Interviewer: What is the target?

Designer: Peptide deformylase from a Paracoccaceae bacterium, an enzyme that removes the formyl group from newly made proteins.

Interviewer: The target sequence is MTVRRILYYPNPALRKEAKLISKITRETRHLARDMLDTMYDAGGIGLAAPQIGVNLQMFTMDCGNEDEPARVFINPTIIDSSEETETAQEGCLSFPEQYVDIERPFHCSVRYRNLVGKIVKESFEGLEARCVQHEIDHLKGKLFIDHVSILQRNILLHNLKKLLAERQVRGPKFQRS

The starting design, a 63-residue minibinder, is MLEEFLERLRKRAKTPEDRKDFEINRRLIIRRIEWFGLKTDEALRRFFARVEEWLKEGFDFVE

The two are predicted to dock like this:
Amino acid sequence: MTVRRILYYPNPALRKEAKLISKITRETRHLARDMLDTMYDAGGIGLAAPQIGVNLQMFTMDCGNEDEPARVFINPTIIDSSEETETAQEGCLSFPEQYVDIERPFHCSVRYRNLVGKIVKESFEGLEARCVQHEIDHLKGKLFIDHVSILQRNILLHNLKKLLAERQVRGPKFQRS
Amino acid sequence: MLEEFLERLRKRAKTPEDRKDFEINRRLIIRRIEWFGLKTDEALRRFFARVEEWLKEGFDFVE
Repeated sequence: MTVRRILYYPNPALRKEAKLISKITRETRHLARDMLDTMYDAGGIGLAAPQIGVNLQMFTMDCGNEDEPARVFINPTIIDSSEETETAQEGCLSFPEQYVDIERPFHCSVRYRNLVGKIVKESFEGLEARCVQHEIDHLKGKLFIDHVSILQRNILLHNLKKLLAERQVRGPKFQRS
Repeated sequence: MLEEFLERLRKRAKTPEDRKDFEINRRLIIRRIEWFGLKTDEALRRFFARVEEWLKEGFDFVE
């Protein structure tokens, strides 16, 4: 079990376009396990590799769907998305305690490789659709703040800066790594 | 003690939408307990305290 350090905005790693994973190796599987450990420890339902400083096209997700355990997405591509949208609140582990409403397609279909290298096409709706779109944005160097007005963004980033300054002075009671 | 904790969370769910969220949260709580192998009362108490903090920050953890 290895919990990796989650990088906070404005770390430049969050803005890089992630590289394709050309071959699924032992290191790839090790990364996937570390990302699952990290996602679960942080209370996240999704985590993208750039958020732990790894510039590769991988994300993990567990939205609590009864029939679907945690999944690993390698080299994911959105192949279809609905005209119908939904506005709902999003957060991000790289923006602690910050939440904002974002409009996204309600349905999308994703093509990806799983950990055994099989190409999978899967359709998502609601929370899962929102999550896969959020995580795929990370792999493109796009962040959820890119979806909001300048006013909302400035308020969010001001609050984030204040929170991070407070943590640096006092620190959380339970330090991670 | 898990059952007692989940019952407290269930009672907070007032609307049908809240009840759907509770079922998702229940599954996510159980999966983390299983994933980390949390077996002692002390480990469970620490974990439940973490869950309470997550819920106070807003539950929708979308990455």

Where does it sit?

Designer: Its second and third helices lie along target residues 36 to 44 and the loop around target Asp62, while its tail reaches a pocket near target Glu90 and His134. All structures and binding outcomes here are computed, and none has been checked by experiment.

Interviewer: The first candidate combines p.Arg32Asn, p.Glu57Trp and p.Glu63Tyr. What do the original residues touch?

Designer: Binder Arg32 hydrogen-bonds to the backbone of target Tyr40 and Gly44, while binder Glu57 and Glu63 sit near like charges, target Glu97 and Glu135. Predicted affinity is essentially unchanged, so the start remains the current lead. Asn32 keeps the Tyr40 bond, Trp57 rests on target Glu97 and Arg176, and Tyr63 lies against target Ile45, Arg130 and His134. Gains and losses may cancel.

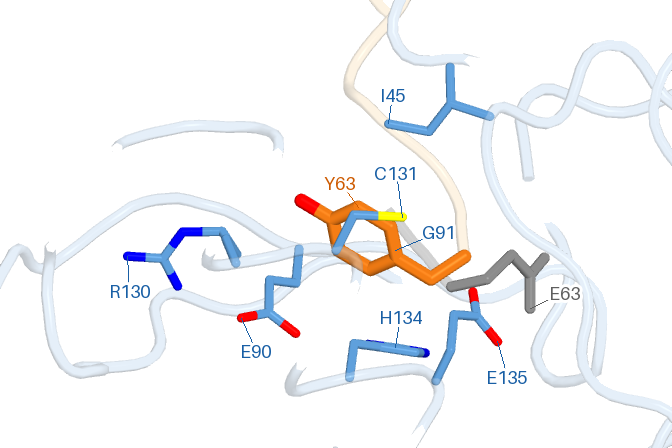
Binder p.Glu63Tyr near target Ile45, Arg130 and His134, with the old side chain gray, the new one orange and target residues blue. Dashes in these pictures mark polar contacts in a single prediction; the text counts only contacts that most of the models share.

Interviewer: What about p.Arg27His?

Designer: Binder Arg27 hydrogen-bonds to the target's Gly64 backbone and leans on its Glu66. The substitution is predicted to destabilize the complex greatly, and no reliable pose emerges. Histidine, shorter and mostly neutral, probably cannot reach this acidic loop as well.

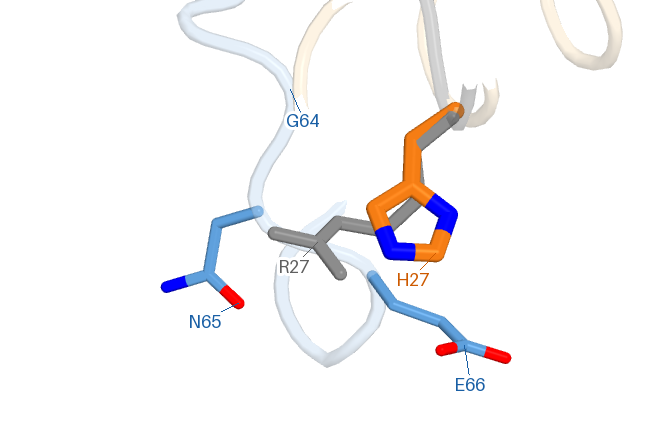
Binder p.Arg27His beside target Gly64, Asn65 and Glu66.

Interviewer: And p.Phe36His with p.Asp60Glu and p.Phe61Leu?

Designer: Binder Phe36 sits against target Met1, Tyr40 and Asp41, Asp60 grazes target Gly91 and Tyr99, and Phe61 covers target Gly43. This is a far poorer predicted binder, with no dependable placement. Losing hydrophobic surface from both phenylalanines could matter, but the substitutions cannot be separated.

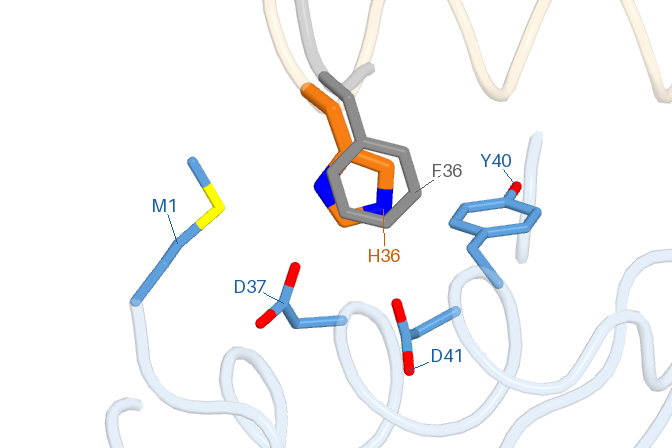
Binder p.Phe36His near target Met1, Tyr40 and Asp41.

Interviewer: How do p.Leu28Lys, p.Arg50Tyr and p.Val62Thr fare?

Designer: Binder Leu28 nestles against target Asp62, Cys63 and Gly64, Arg50 bonds to the target's Asp41 backbone, and Val62 meets target Glu90, Arg130 and His134. Predicted affinity is much lower, and the pose is uncertain. Making those hydrophobic side chains polar or removing the arginine could each be responsible.

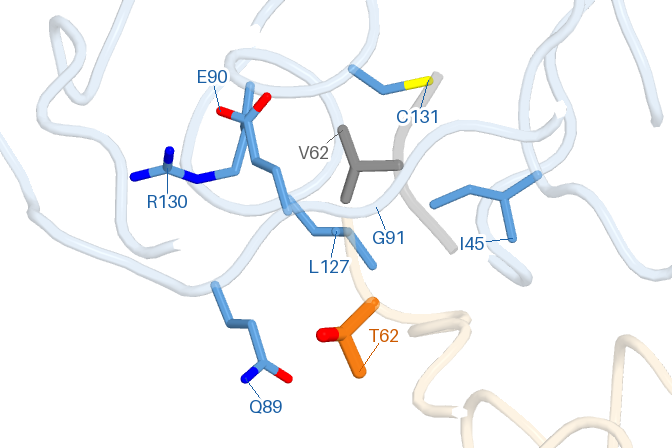
Binder p.Val62Thr, laid onto the earlier pose, near target Glu90 and Arg130.

Interviewer: What does p.Arg32Leu do alone?

Designer: It replaces the binder arginine that bonds to the target backbone at Tyr40 and Gly44, and it is expected to hurt badly. The model finds no convincing arrangement. Leucine's side chain cannot donate hydrogen bonds, whereas arginine and the earlier asparagine can, which suggests this position needs a donor.

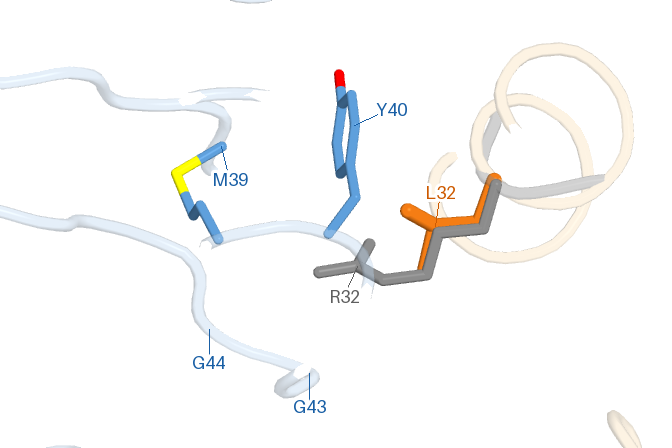
Binder p.Arg32Leu, placed on the earlier pose, beside target Tyr40, Gly43 and Gly44.

Interviewer: And p.Leu28Asn?

Designer: Binder Leu28 is the side chain covering target residues 62 to 64. The substitution is predicted to destabilize the complex severely, leaving its geometry unresolved. Asparagine is nearly as large but polar, so hydrophobic packing is probably what counts here.

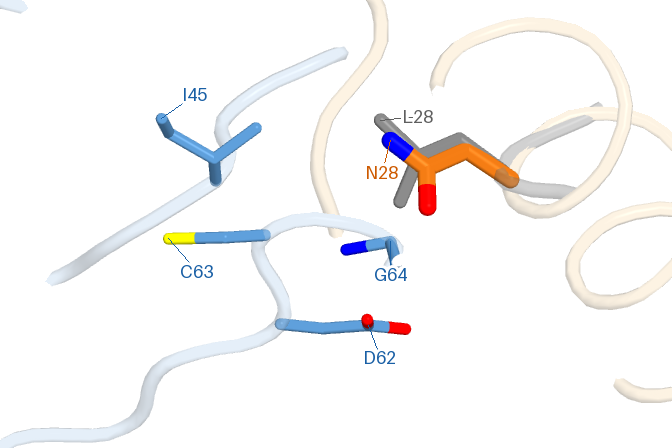
Binder p.Leu28Asn, overlaid on the earlier pose, near target Asp62, Cys63 and Gly64.

Interviewer: What happens with p.Ile24Thr, p.Arg50Gln and p.Phe61Gln?

Designer: Binder Ile24 only brushes target Cys63 and Gly64, while Arg50 holds target Asp41 and Phe61 lies on target Gly43. Together they give a much poorer predicted binder. Thr24 touches target Gly64, Gln50 has no lasting partner, and Gln61 shifts to target Tyr99. Releasing the stretch from Asp41 to Gly43 may be the cost.

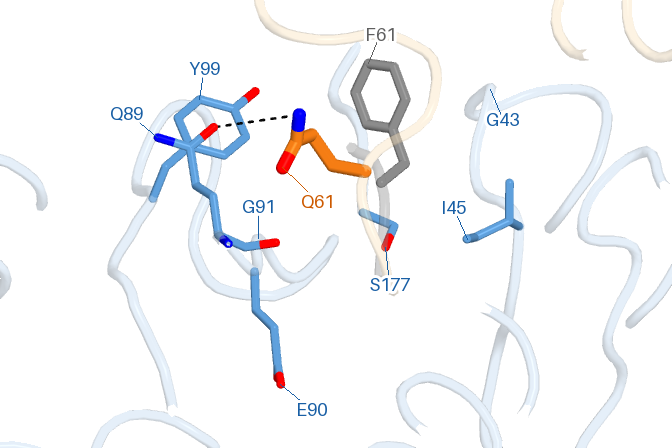
Binder p.Phe61Gln with target Gly43, Ile45 and Tyr99.

Interviewer: Take p.Ile24Leu, p.Trp35Lys and p.Glu63Arg.

Designer: Binder Ile24 is peripheral, Trp35 lies across target Arg33, Leu36 and Tyr40 and bonds to Asp37, and Glu63 occupies the pocket by target His134. Predicted affinity is far lower. The binder adopts another pose, with Leu24 on target Met1 and Arg33, Lys35 bonding to the target's Gly43 and Gly44 backbone, and Arg63 out of the pocket. That rearrangement obscures individual effects.

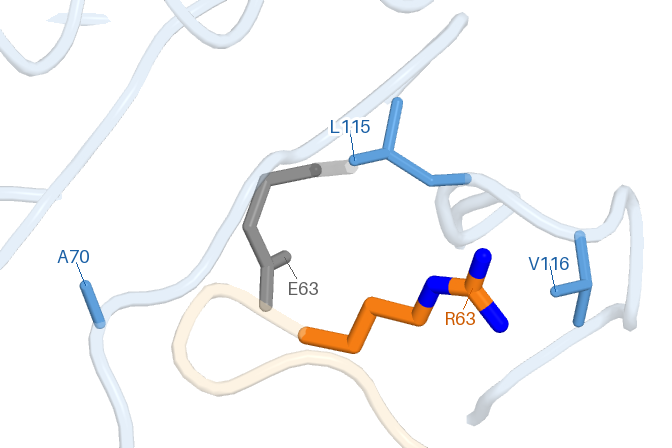
Binder p.Glu63Arg, with the old binder laid onto the new pose, near target Ala70 and Leu115.

Interviewer: What about p.Arg31Gln?

Designer: Binder Arg31 forms a salt bridge with target Asp62 and bonds to the target backbone at Asn65 and Glu68. This substitution is expected to hurt greatly, and no trustworthy pose results. Glutamine can hydrogen-bond, but it probably lacks the charge and reach this loop needs.

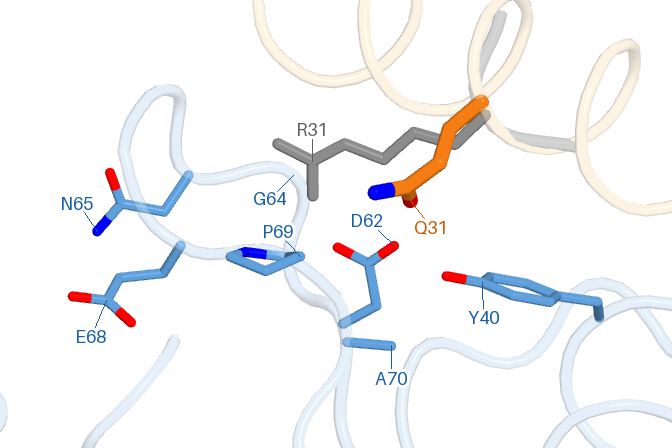
Binder p.Arg31Gln, set on the earlier pose, near target Asp62, Asn65 and Glu68.

Interviewer: And p.Arg32Trp, p.Trp35Tyr and p.Glu57Arg together?

Designer: Binder Arg32 and Trp35 both contact target Tyr40, and Glu57 faces target Glu97. They are predicted to destabilize the complex substantially. Arg57 gains a salt bridge with Glu97 but nears target Arg167, and Tyr35 keeps the bond to target Asp37 while losing Arg33 and Leu36. Trp32 makes none of arginine's backbone bonds, and binder Arg31 slips off target Gly64. The losses seem to outweigh the new bridge.

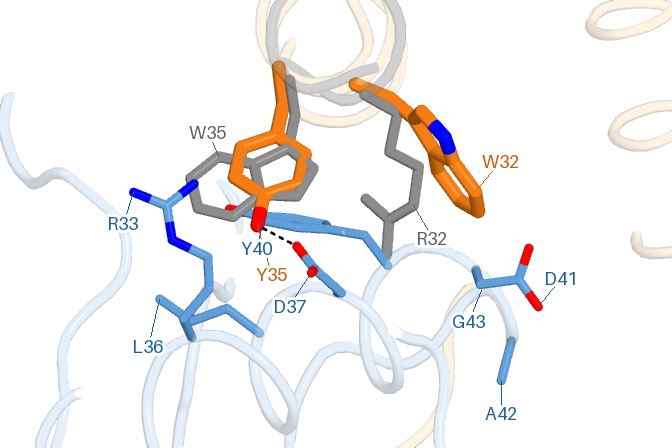
Binder p.Trp35Tyr and p.Arg32Trp around target Leu36, Asp37 and Tyr40.

Interviewer: How does p.Asp60Lys compare?

Designer: Binder Asp60 has only glancing contact with target Gly91 and Tyr99. Predicted affinity is higher, and this candidate becomes the current lead. Lys60 merely skims target Gln89, so direct contacts do not explain it. A positive charge may suit the acidic surroundings.

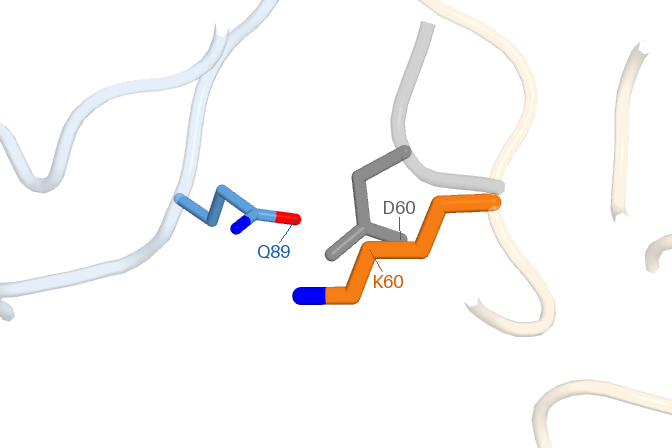
Binder p.Asp60Lys beside target Gln89.

Interviewer: From there, what do p.Glu53Lys, p.Lys56Gln and p.Lys60Glu do?

Designer: Binder Glu53 and Lys56 have no persistent target partners, and Lys60 just reaches target Gln89. The result is a far poorer predicted binder than the current lead. None of the new residues holds a contact. Removing positive charge near the tail might contribute, though the contacts say little.

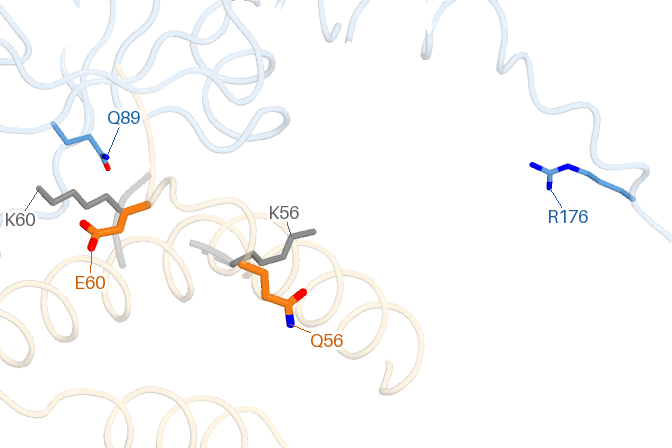
Binder p.Lys60Glu and p.Lys56Gln with target Gln89 and Arg176.

Interviewer: What about p.Leu28Phe, p.Phe61Met and p.Glu63Asp?

Designer: In the current lead, binder Leu28 covers target residues 62 to 64, Phe61 touches target Gly43 and Ile45, and Glu63 meets target Ile45, Glu90, Cys131 and His134. The combination is expected to hurt a great deal. Phe28 moves toward target Tyr40 and Gly44, Met61 keeps only Ile45, and Asp63 keeps only His134. Binder Arg31 also loses its packing against target Asp62. Perhaps phenylalanine is too bulky and aspartate too short.

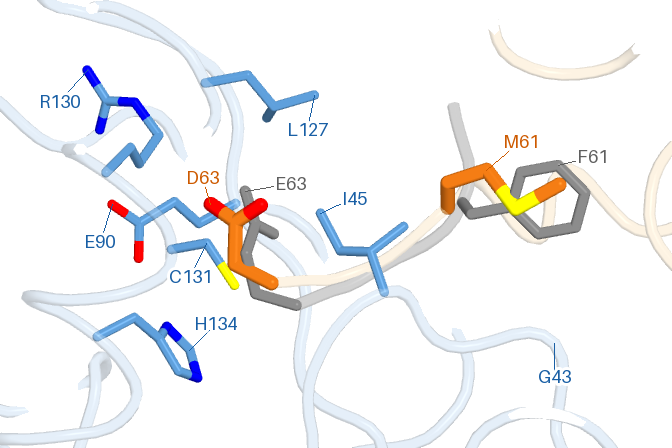
Binder p.Glu63Asp and p.Phe61Met near target Ile45, Glu90 and His134.

Interviewer: And p.Lys60Leu?

Designer: Binder Lys60 has just that faint contact with target Gln89. Predicted affinity is much lower, with no settled pose. So small a contact cannot readily account for this, but lysine outperforming both leucine and aspartate fits a preference for positive charge.

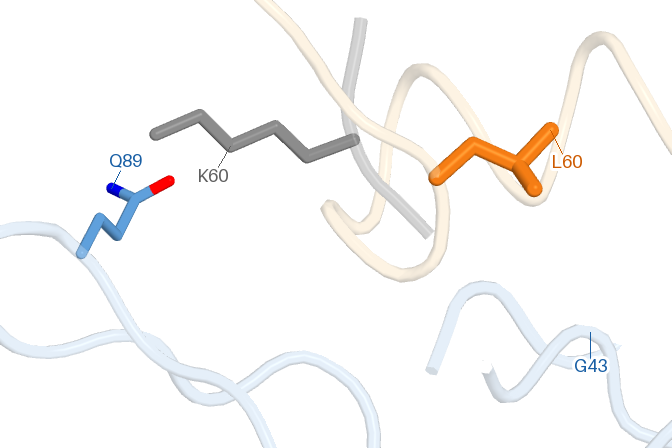
Binder p.Lys60Leu, superposed on the earlier pose, near target Gly43 and Gln89.

Interviewer: What does p.Arg50Met do?

Designer: In the current lead, binder Arg50 forms a salt bridge and a backbone hydrogen bond with target Asp41 and rests on target Phe174. The substitution is predicted to destabilize the complex. Met50 hardly reaches Asp41. It keeps a long side chain, so the missing charged group is the likely cause.

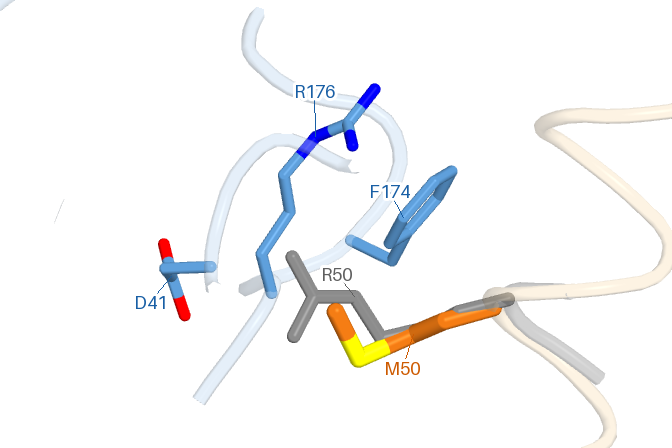
Binder p.Arg50Met with target Asp41, Phe174 and Arg176.

Interviewer: How about p.Arg46Glu, p.Lys56Arg and p.Glu63Tyr?

Designer: Binder Arg46 and Lys56 make no regular target contact, and Glu63 sits in the pocket close to negatively charged target Glu90. This is a much better predicted binder and becomes the current lead. Glu46 stays unengaged, Arg56 forms a salt bridge with target Glu97, and Tyr63 fits against target Ile45, Glu90, Leu127, Arg130, Cys131 and His134. Binder Arg32, Lys60 and Phe61 gain contacts too, though Val62 leaves target Gly91. A fuller pocket and better charge pairing plausibly help, but no substitution earns sole credit, and Tyr63 also appeared in a candidate that showed no gain.

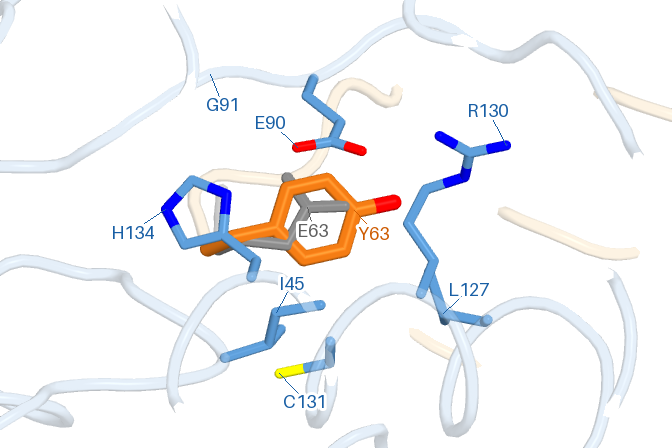
Binder p.Glu63Tyr among target Ile45, Glu90, Leu127 and His134.

Interviewer: Which design is best overall?

Designer: That one, carrying p.Arg46Glu, p.Lys56Arg, p.Asp60Lys and p.Glu63Tyr. Its predicted affinity is far higher than the start's, and its interface is modelled with confidence. Its sequence is MLEEFLERLRKRAKTPEDRKDFEINRRLIIRRIEWFGLKTDEALREFFARVEEWLREGFKFVY

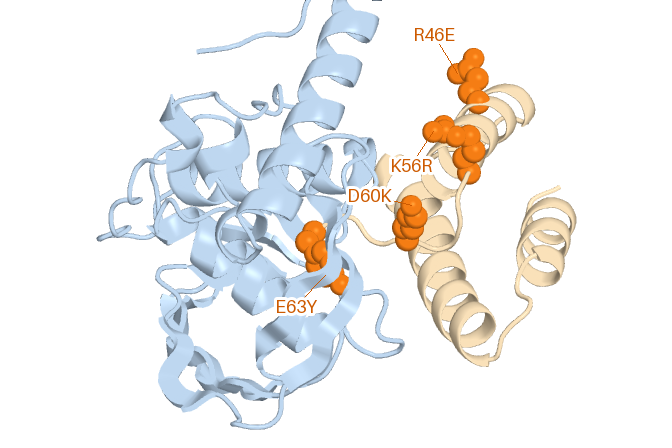
The whole final complex, with the target pale blue, the binder pale orange and side chains differing from the start as orange spheres.

Interviewer: What does this target want from a binder?

Designer: The predictions favor arginines at binder positions 27 and 31 for the acidic loop around target Asp62, with hydrophobic Leu28 between them. They favor a donor such as Arg32 for the backbone at target Tyr40, Arg50 for target Asp41, and lysine at binder position 60.

With less direct support, they favor the binder's aromatic Trp35, Phe36 and Phe61, its hydrophobic Val62, Arg56 facing target Glu97, and Tyr63 in the pocket by target His134. They disfavor shortening or neutralizing the anchoring arginines, making position 28 polar, and putting leucine at 32 or 60.